The surface we set before you here belongs to a bacterial HicA family toxin, from a type II toxin-antitoxin system. The patch covered by our 94-residue minibinder took in a helix, some strands and the loops around them. Nothing was tested at the bench: every structure and every effect on binding was computed.

The target sequence was: MPTLGPIKRVDLLRYLKQLGFTGPYPGGNHQFMQQGSLKVWLPNPHQGDISKAFLSKILRQAGISREQWENL

The binder started as: SAAERLLAAKFEYPRRKAREVRALLEALPDTAESRAYRAHLSNAVELLDEAVEAFERGGGDGYDDEDYDMTPADAYDMFMDMVRMAEKDIRALQ

The two are predicted to dock like this:
């Protein structure tokens, strides 16, 4: 079950796929996940987990509610 | 101030680019897809505004304790990727 963060980048990708996103796809400077015409841009690989604050921005970008996220 | 002018100059191009893409979007029929692109651009502008605010505060090293947080550079790069990809997709629909 995912938390509202922090989480590993690889886990973020796994959870987004469970929600129906595909990817990651190459962009310019960053990769993205996609569901229909909606693209969700990902942080580049880095040390440490993705912070709660950054995860919150990603979920808002994806249109994922807290309830949806917590029920994965 | 000089800092404010430099910040405005740094982000003038991406904001202008966003306006160009929005104009292309307005030429499309009003559909679920074109509404999604409008929402995408709105999110991109929010990220840009957050990057500007963080830059004004001096920015950090991108870490909140042990965890990675979004930096102004991340936000700028993500914004430019978002706008470029939206422009490409919109032009493909025309």
């Amino acid at each position: 079950m995912p938390t509202l963060g922090p989480i590993k980048r690889v886990d973020l990708l796994r959870y987004l796929k469970q929600l129906g996103f595909t990817g990651p796809y190459p962009g310019g400077n960053h990769q993205f996940m996609q569901q229909g015409s909606l693209k969700v841009w990902l942080p580049n690989p880095h040390q440490g987990d993705i912070s709660k604050a950054f995860l919150s921005k990603i979920l808002r970008q994806a249109g994922i509610s807290r309830e949806q996220w917590e029920n994965l | 101030s000089a800092a404010e002018r430099l910040l405005a100059a740094k982000f003038e191009y991406p904001r202008r680019k966003a306006r160009e893409v929005r104009a292309l979007l307005e030429a499309l029929p009003d559909t679920a897809e074109s509404r999604a692109y409008r929402a995408h651009l709105s999110n991109a502008v929010e990220l840009l505004d957050e990057a500007v605010e963080a830059f004004e505060r001096g920015g950090g090293d991108g870490y909140d304790d042990e965890d990675y947080d979004m930096t102004p550079a991340d936000a700028y790069d993500m914004f430019m990727d978002m706008v470029r990809m939206a422009e490409k997709d919109i032009r493909a629909l025309q």

Each mutant carried replacements in the binder, and was built on the running best and compared with it.

The first mutant combined M70H, M82L and D89K. The binder's loop residue Met70 had rested on target Phe54, while in helix 3 Met82 lay against target Trp41 and Asp89 formed a salt bridge with target Lys39. As a result of these replacements, a great deal of predicted affinity was lost. No reliable bound arrangement emerged. Lysine facing lysine may have been repulsive, but no single replacement could be blamed.

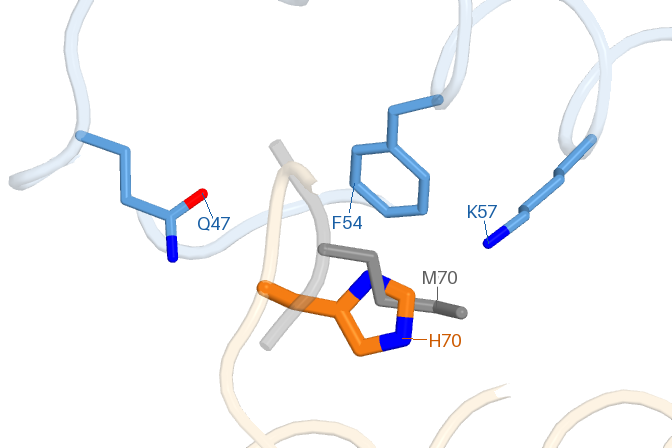
M70H near target Gln47, Phe54 and Lys57, with the old side chain gray, the new one orange and target residues blue. Throughout, dashed lines are the polar contacts of just the one model drawn; the discussion ignores those that don't recur across predictions.

Next came E46D with D81R. Glu46, in binder helix 2, had paired with target Arg60. Asp81, in helix 3, had touched target Gly28, Asn29 and Trp41 and hydrogen-bonded to the backbone of Asn29 and His30. This variant was expected to show far weaker binding than the running best. It could not be placed with confidence either; perhaps arginine was too bulky for that target loop.

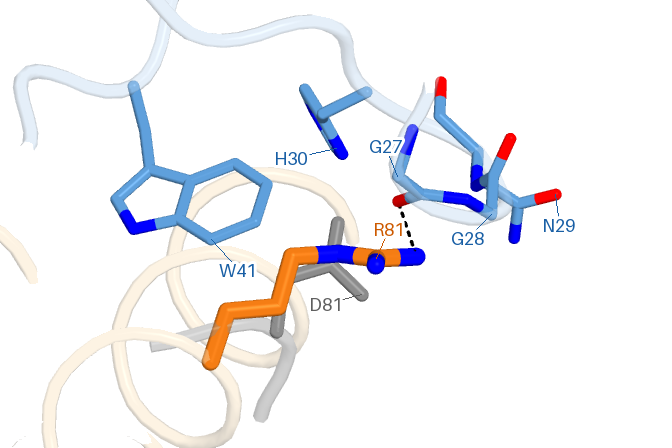
D81R beside target Gly27 through His30 and Trp41.

H40N changed a helix 2 histidine that had leaned on target Trp41. It greatly strengthened predicted binding and was carried forward. The binder shifted, and Asn40 hydrogen-bonded to the backbone of target Ser37 and Lys39, while binder Ala36 and Tyr37 also came into contact. An amide can both donate and accept hydrogen bonds, which probably suited this exposed backbone.

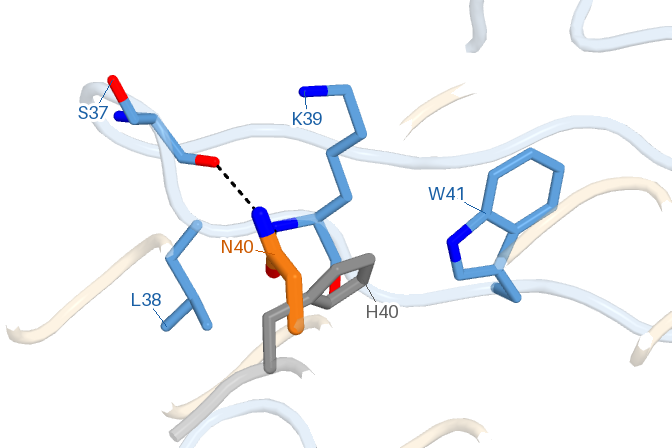
H40N with target Ser37, Leu38, Lys39 and Trp41.

Y37L replaced that helix 2 tyrosine, which had touched and hydrogen-bonded to target Ser37. With Y37L introduced, modelled affinity held roughly steady, and the running best stood. Leucine only grazed Ser37, suggesting that the tyrosine's bond was worth little.

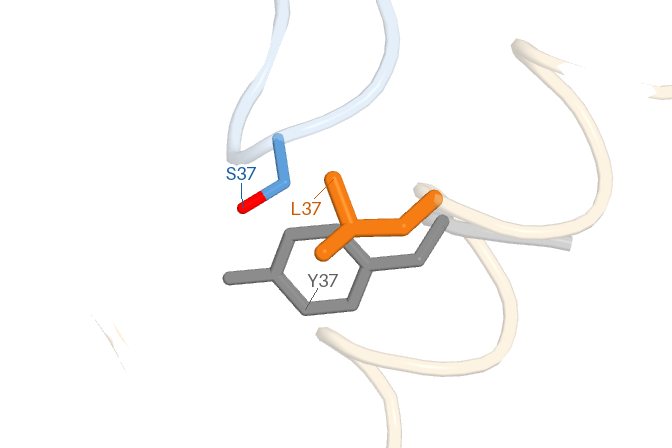
Y37L next to target Ser37.

N40D and E46A altered helix 2 where it had bonded to the target's backbone and paired with target Arg60. Compared with the running best, the pair was predicted to reduce affinity sharply. Asp40 scarcely reached target Ser37, and Ala46 made no lasting contact. Aspartate cannot donate a hydrogen bond as asparagine does, a plausible cause, although the salt bridge vanished too.

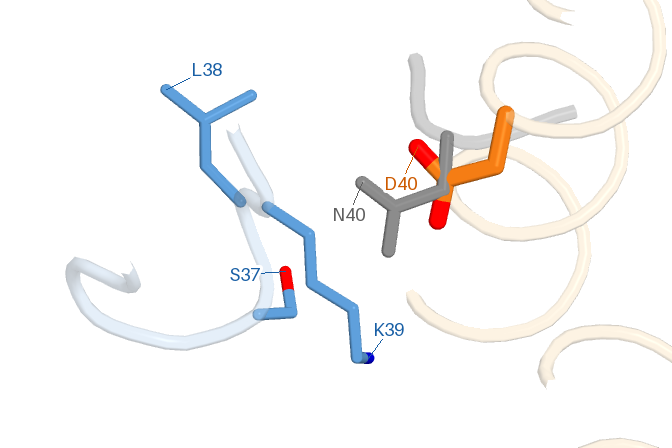
N40D facing target Ser37, Leu38 and Lys39.

M82L then revisited the helix 3 methionine lying against target Trp41. Taken alone, this mutant was computed to bind far less tightly than the running best. Leucine still touched the tryptophan, but binder Tyr37 and Asn43 lost hydrogen bonds to the target. A branched side chain may have seated the binder differently from flexible methionine.

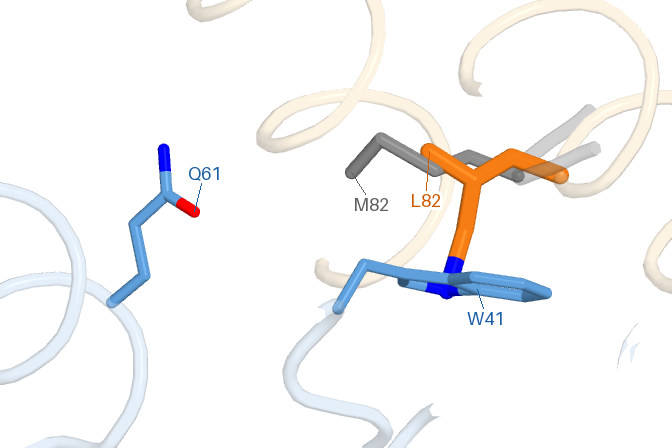
M82L with target Trp41 and Gln61.

R84L exchanged a helix 3 arginine that had hydrogen-bonded to the backbone of target Gly27. As a result, predicted affinity was neither appreciably gained nor lost, and arginine stayed. Leucine found no stable partner, so that bond was probably dispensable.

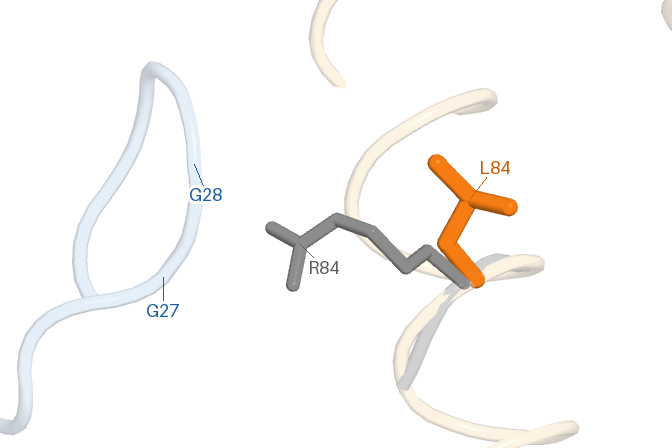
R84L near target Gly27 and Gly28.

Also in helix 3, D74A and D81K replaced an aspartate that had brushed target His30 and the one bonded to the backbone of target Asn29 and His30. The variant was expected to bind much more weakly than the running best. Ala74 still skimmed His30, while Lys81 lay against target Gly27, Gly28 and Trp41 without the backbone bonds. As with arginine, a long positive side chain seemed ill suited here.

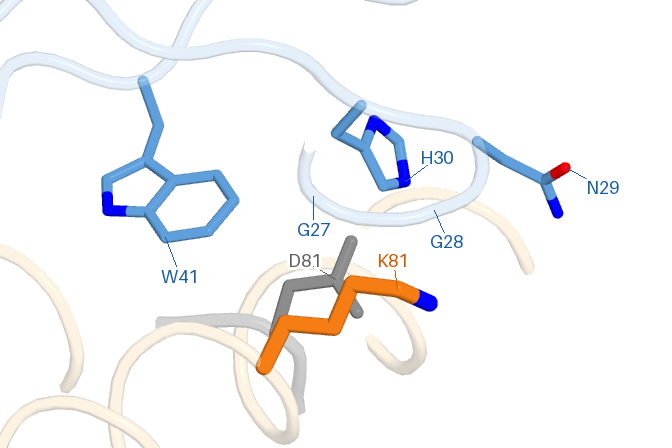
D81K beside target Gly27 through His30 and Trp41.

Another mutant joined E12A and P14G, in helix 1, with G60L, in a loop. None of the old residues had touched the target consistently. The trio strengthened modelled binding and became the running best. The new residues also stayed clear of the target, though binder Leu47 now met target Lys57 and binder Tyr68 met target Ala53. Other contacts disappeared, and the interface offered no clear explanation.

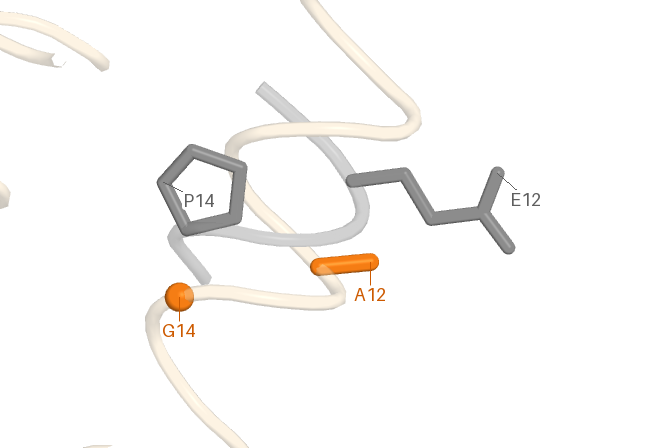
E12A and P14G, with no target residue close enough to draw.

Y37L returned alongside D77E. Binder Tyr37 had rested on target Ser37, and Asp77, in helix 3, had only just reached target Asn29 and His30. With both introduced, predicted affinity rose, and both were kept. Leu37 stayed against Ser37, and Glu77 hydrogen-bonded to Asn29. Glutamate's extra reach may have helped, but this mutant did not isolate it.

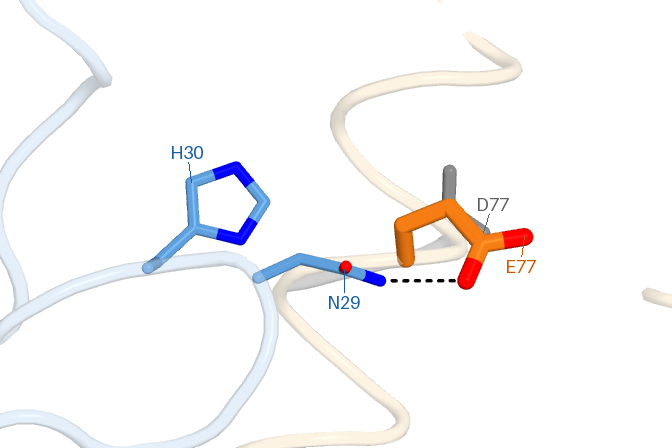
D77E with target Asn29 and His30.

E46Y and M82F put aromatic rings where the binder had paired with target Arg60 and pressed on target Trp41. Compared with the running best, they were predicted to reduce affinity. Each ring touched the same partner as before, but the salt bridge was gone, and binder Tyr68 left target Ala53 and Phe54. Phenylalanine, like leucine, may have fitted less well than methionine.

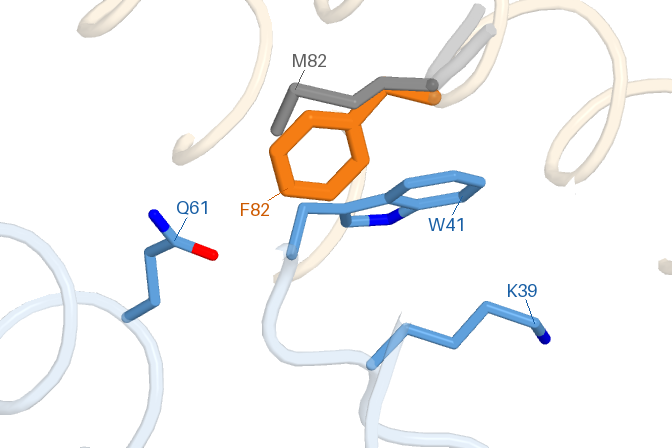
M82F among target Lys39, Trp41 and Gln61.

A36Q lengthened a helix 2 alanine that had sat against target Ser37 and Leu38. Taken alone, it was predicted to bind about as tightly as the running best, and was not adopted. Glutamine kept those contacts and added a hydrogen bond to the Ser37 backbone, perhaps offset by the cost of ordering a longer side chain.

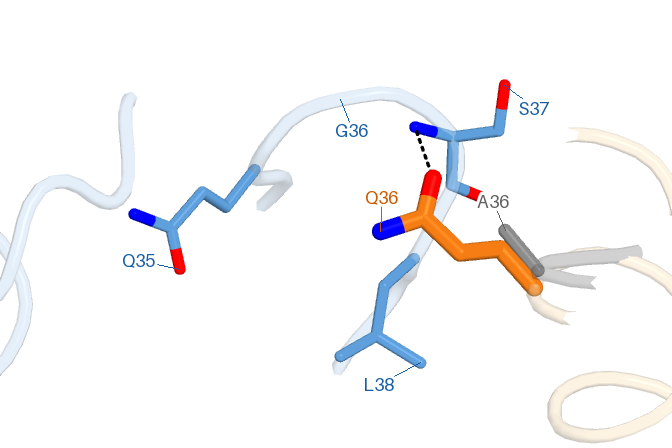
A36Q alongside target Gln35 through Leu38.

A9L changed a helix 1 residue with no regular target contact, while E77D shortened the glutamate bonded to target Asn29. As a result, computed affinity was essentially neither gained nor lost, and the running best remained. Leu9 stayed off the target, and Asp77 touched Asn29 without the hydrogen bond. That cast doubt on the bond as the source of the earlier gain.

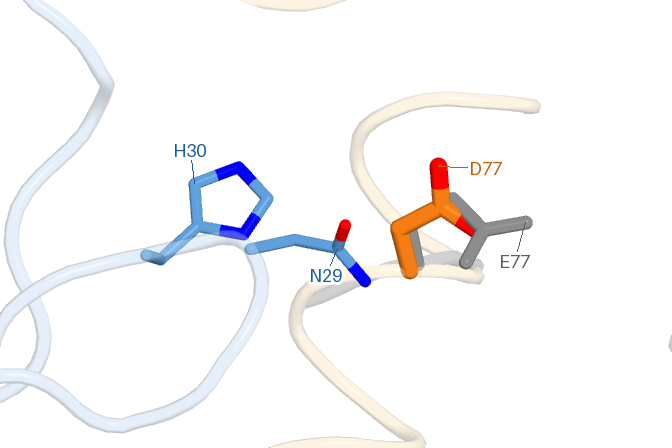
E77D with target Asn29 and His30.

M78Y replaced a helix 3 methionine nestled among target His30, Trp41, Leu42 and Phe54. This variant was expected to show far weaker binding than the running best. Tyrosine kept those neighbours and even hydrogen-bonded to the backbone of Trp41 and Leu42, but binder Asp69 lost hold of target Pro43 and Ser51. The larger ring probably displaced the binder's loop.

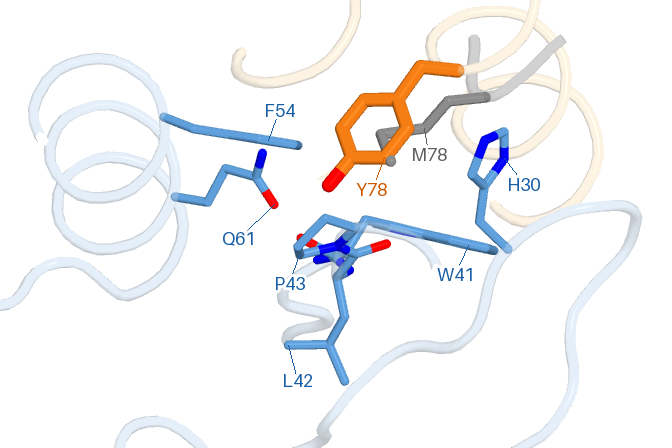
M78Y among target His30, Trp41, Leu42, Pro43, Phe54 and Gln61.

A36L took us back to the alanine against target Ser37 and Leu38. It left predicted binding about unchanged and was not kept. Leucine touched only Ser37. Elsewhere, target Lys57 traded its salt bridge with binder Glu50 for one with binder Asp67, so gains and losses may have balanced.

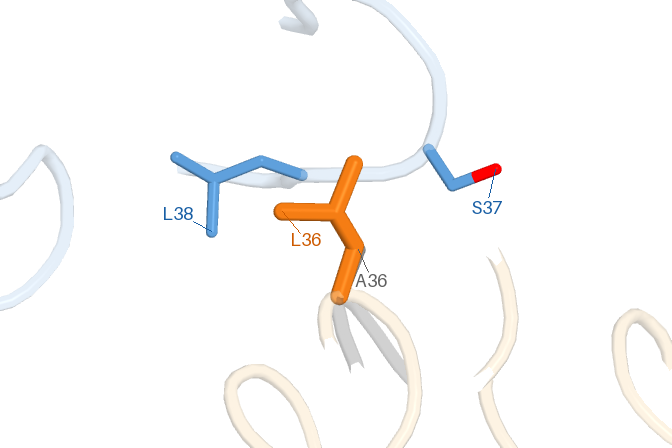
A36L beside target Ser37 and Leu38.

A36V gave that same alanine, with the same partners, a short branched side chain. With valine introduced, modelled affinity held about steady, and alanine stayed. Valine preserved contact with target Ser37 and Leu38. This position apparently had room for several shapes without rewarding any.

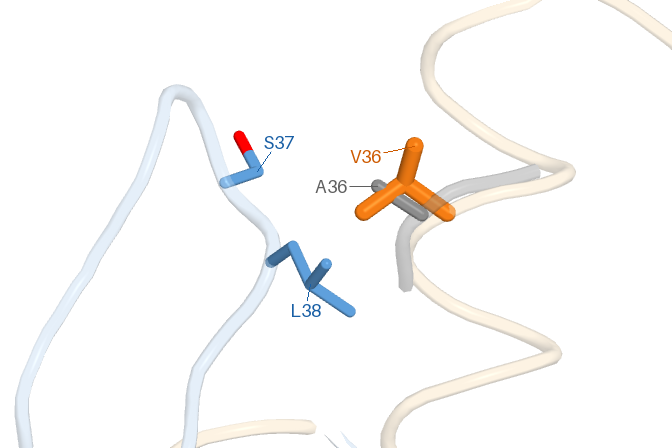
A36V beside target Ser37 and Leu38.

E46K and D81A replaced the glutamate paired with target Arg60 and the aspartate hydrogen-bonded to target Asn29 and His30. Compared with the running best, they were predicted to roughly preserve affinity, and were not carried forward. Lys46 lay against Arg60, Ala81 touched only target Trp41, and binder Asp67 gained a salt bridge with target Lys57. Unless the changes compensated for each other, neither acid was essential. That suggested the earlier losses owed more to Asp40 and to long positive residues at binder position 81.

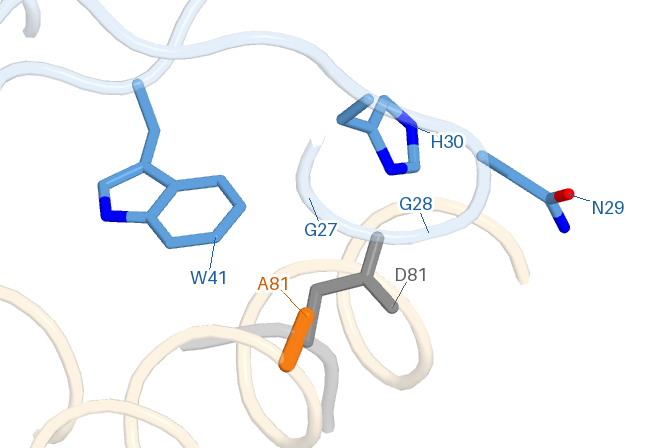
D81A beside target Gly27 through His30 and Trp41.

T31S, D49E and I90V made conservative replacements in a loop, helix 2 and helix 3, at sites without persistent target contact. Taken together, they were expected to leave the binder holding about as tightly as the running best, which stood. The new residues did not engage the target either, which probably explained the result.

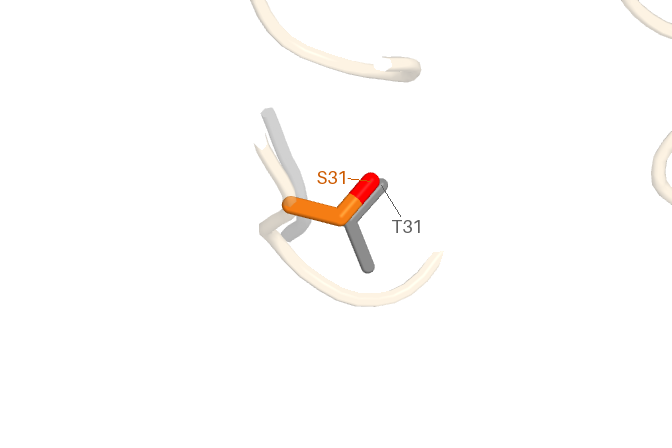
T31S, with no target residue close enough to draw.

The best design overall therefore carried E12A, P14G, Y37L, H40N, G60L and D77E. Its interface was modelled with confidence, and it was predicted to bind far more strongly than the start.

Its sequence was: SAAERLLAAKFAYGRRKAREVRALLEALPDTAESRALRANLSNAVELLDEAVEAFERGGLDGYDDEDYDMTPADAYEMFMDMVRMAEKDIRALQ

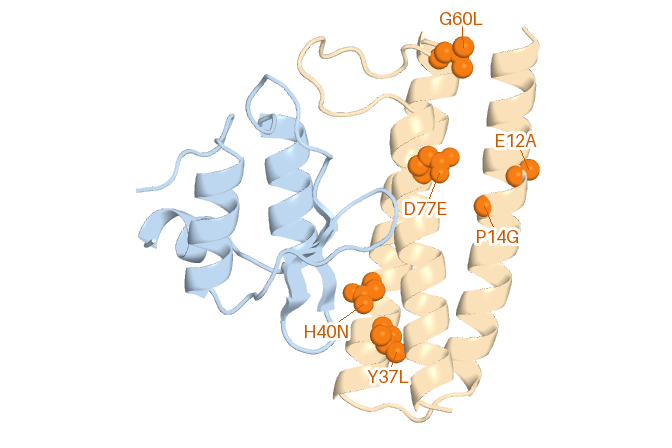
The whole final complex, with the target pale blue, the binder pale orange and side chains that differ from the start as orange spheres.

So what did this target want from a binder? The predictions favored asparagine at binder position 40, offering a neutral amide to the backbone of target Ser37 and Lys39. They favored flexible methionines at binder positions 78 and 82, around target Trp41. The modelled interface also drew on binder Met85 against that tryptophan, the binder's Tyr68 to Met70 loop over target Phe54, and binder Glu50 and Asp89 facing positive target residues, though none of these was varied alone.

Binder positions 36, 37 and 84 were tolerant, and so, within combined mutants, were 46 and 77. The predictions argued against tyrosine at 78 and leucine at 82, and less directly against phenylalanine at 82, aspartate at 40 and lysine or arginine at 81, where a small side chain sufficed. Above all, they favored preserving the fit around the target's aromatic residues, even over adding hydrogen bonds.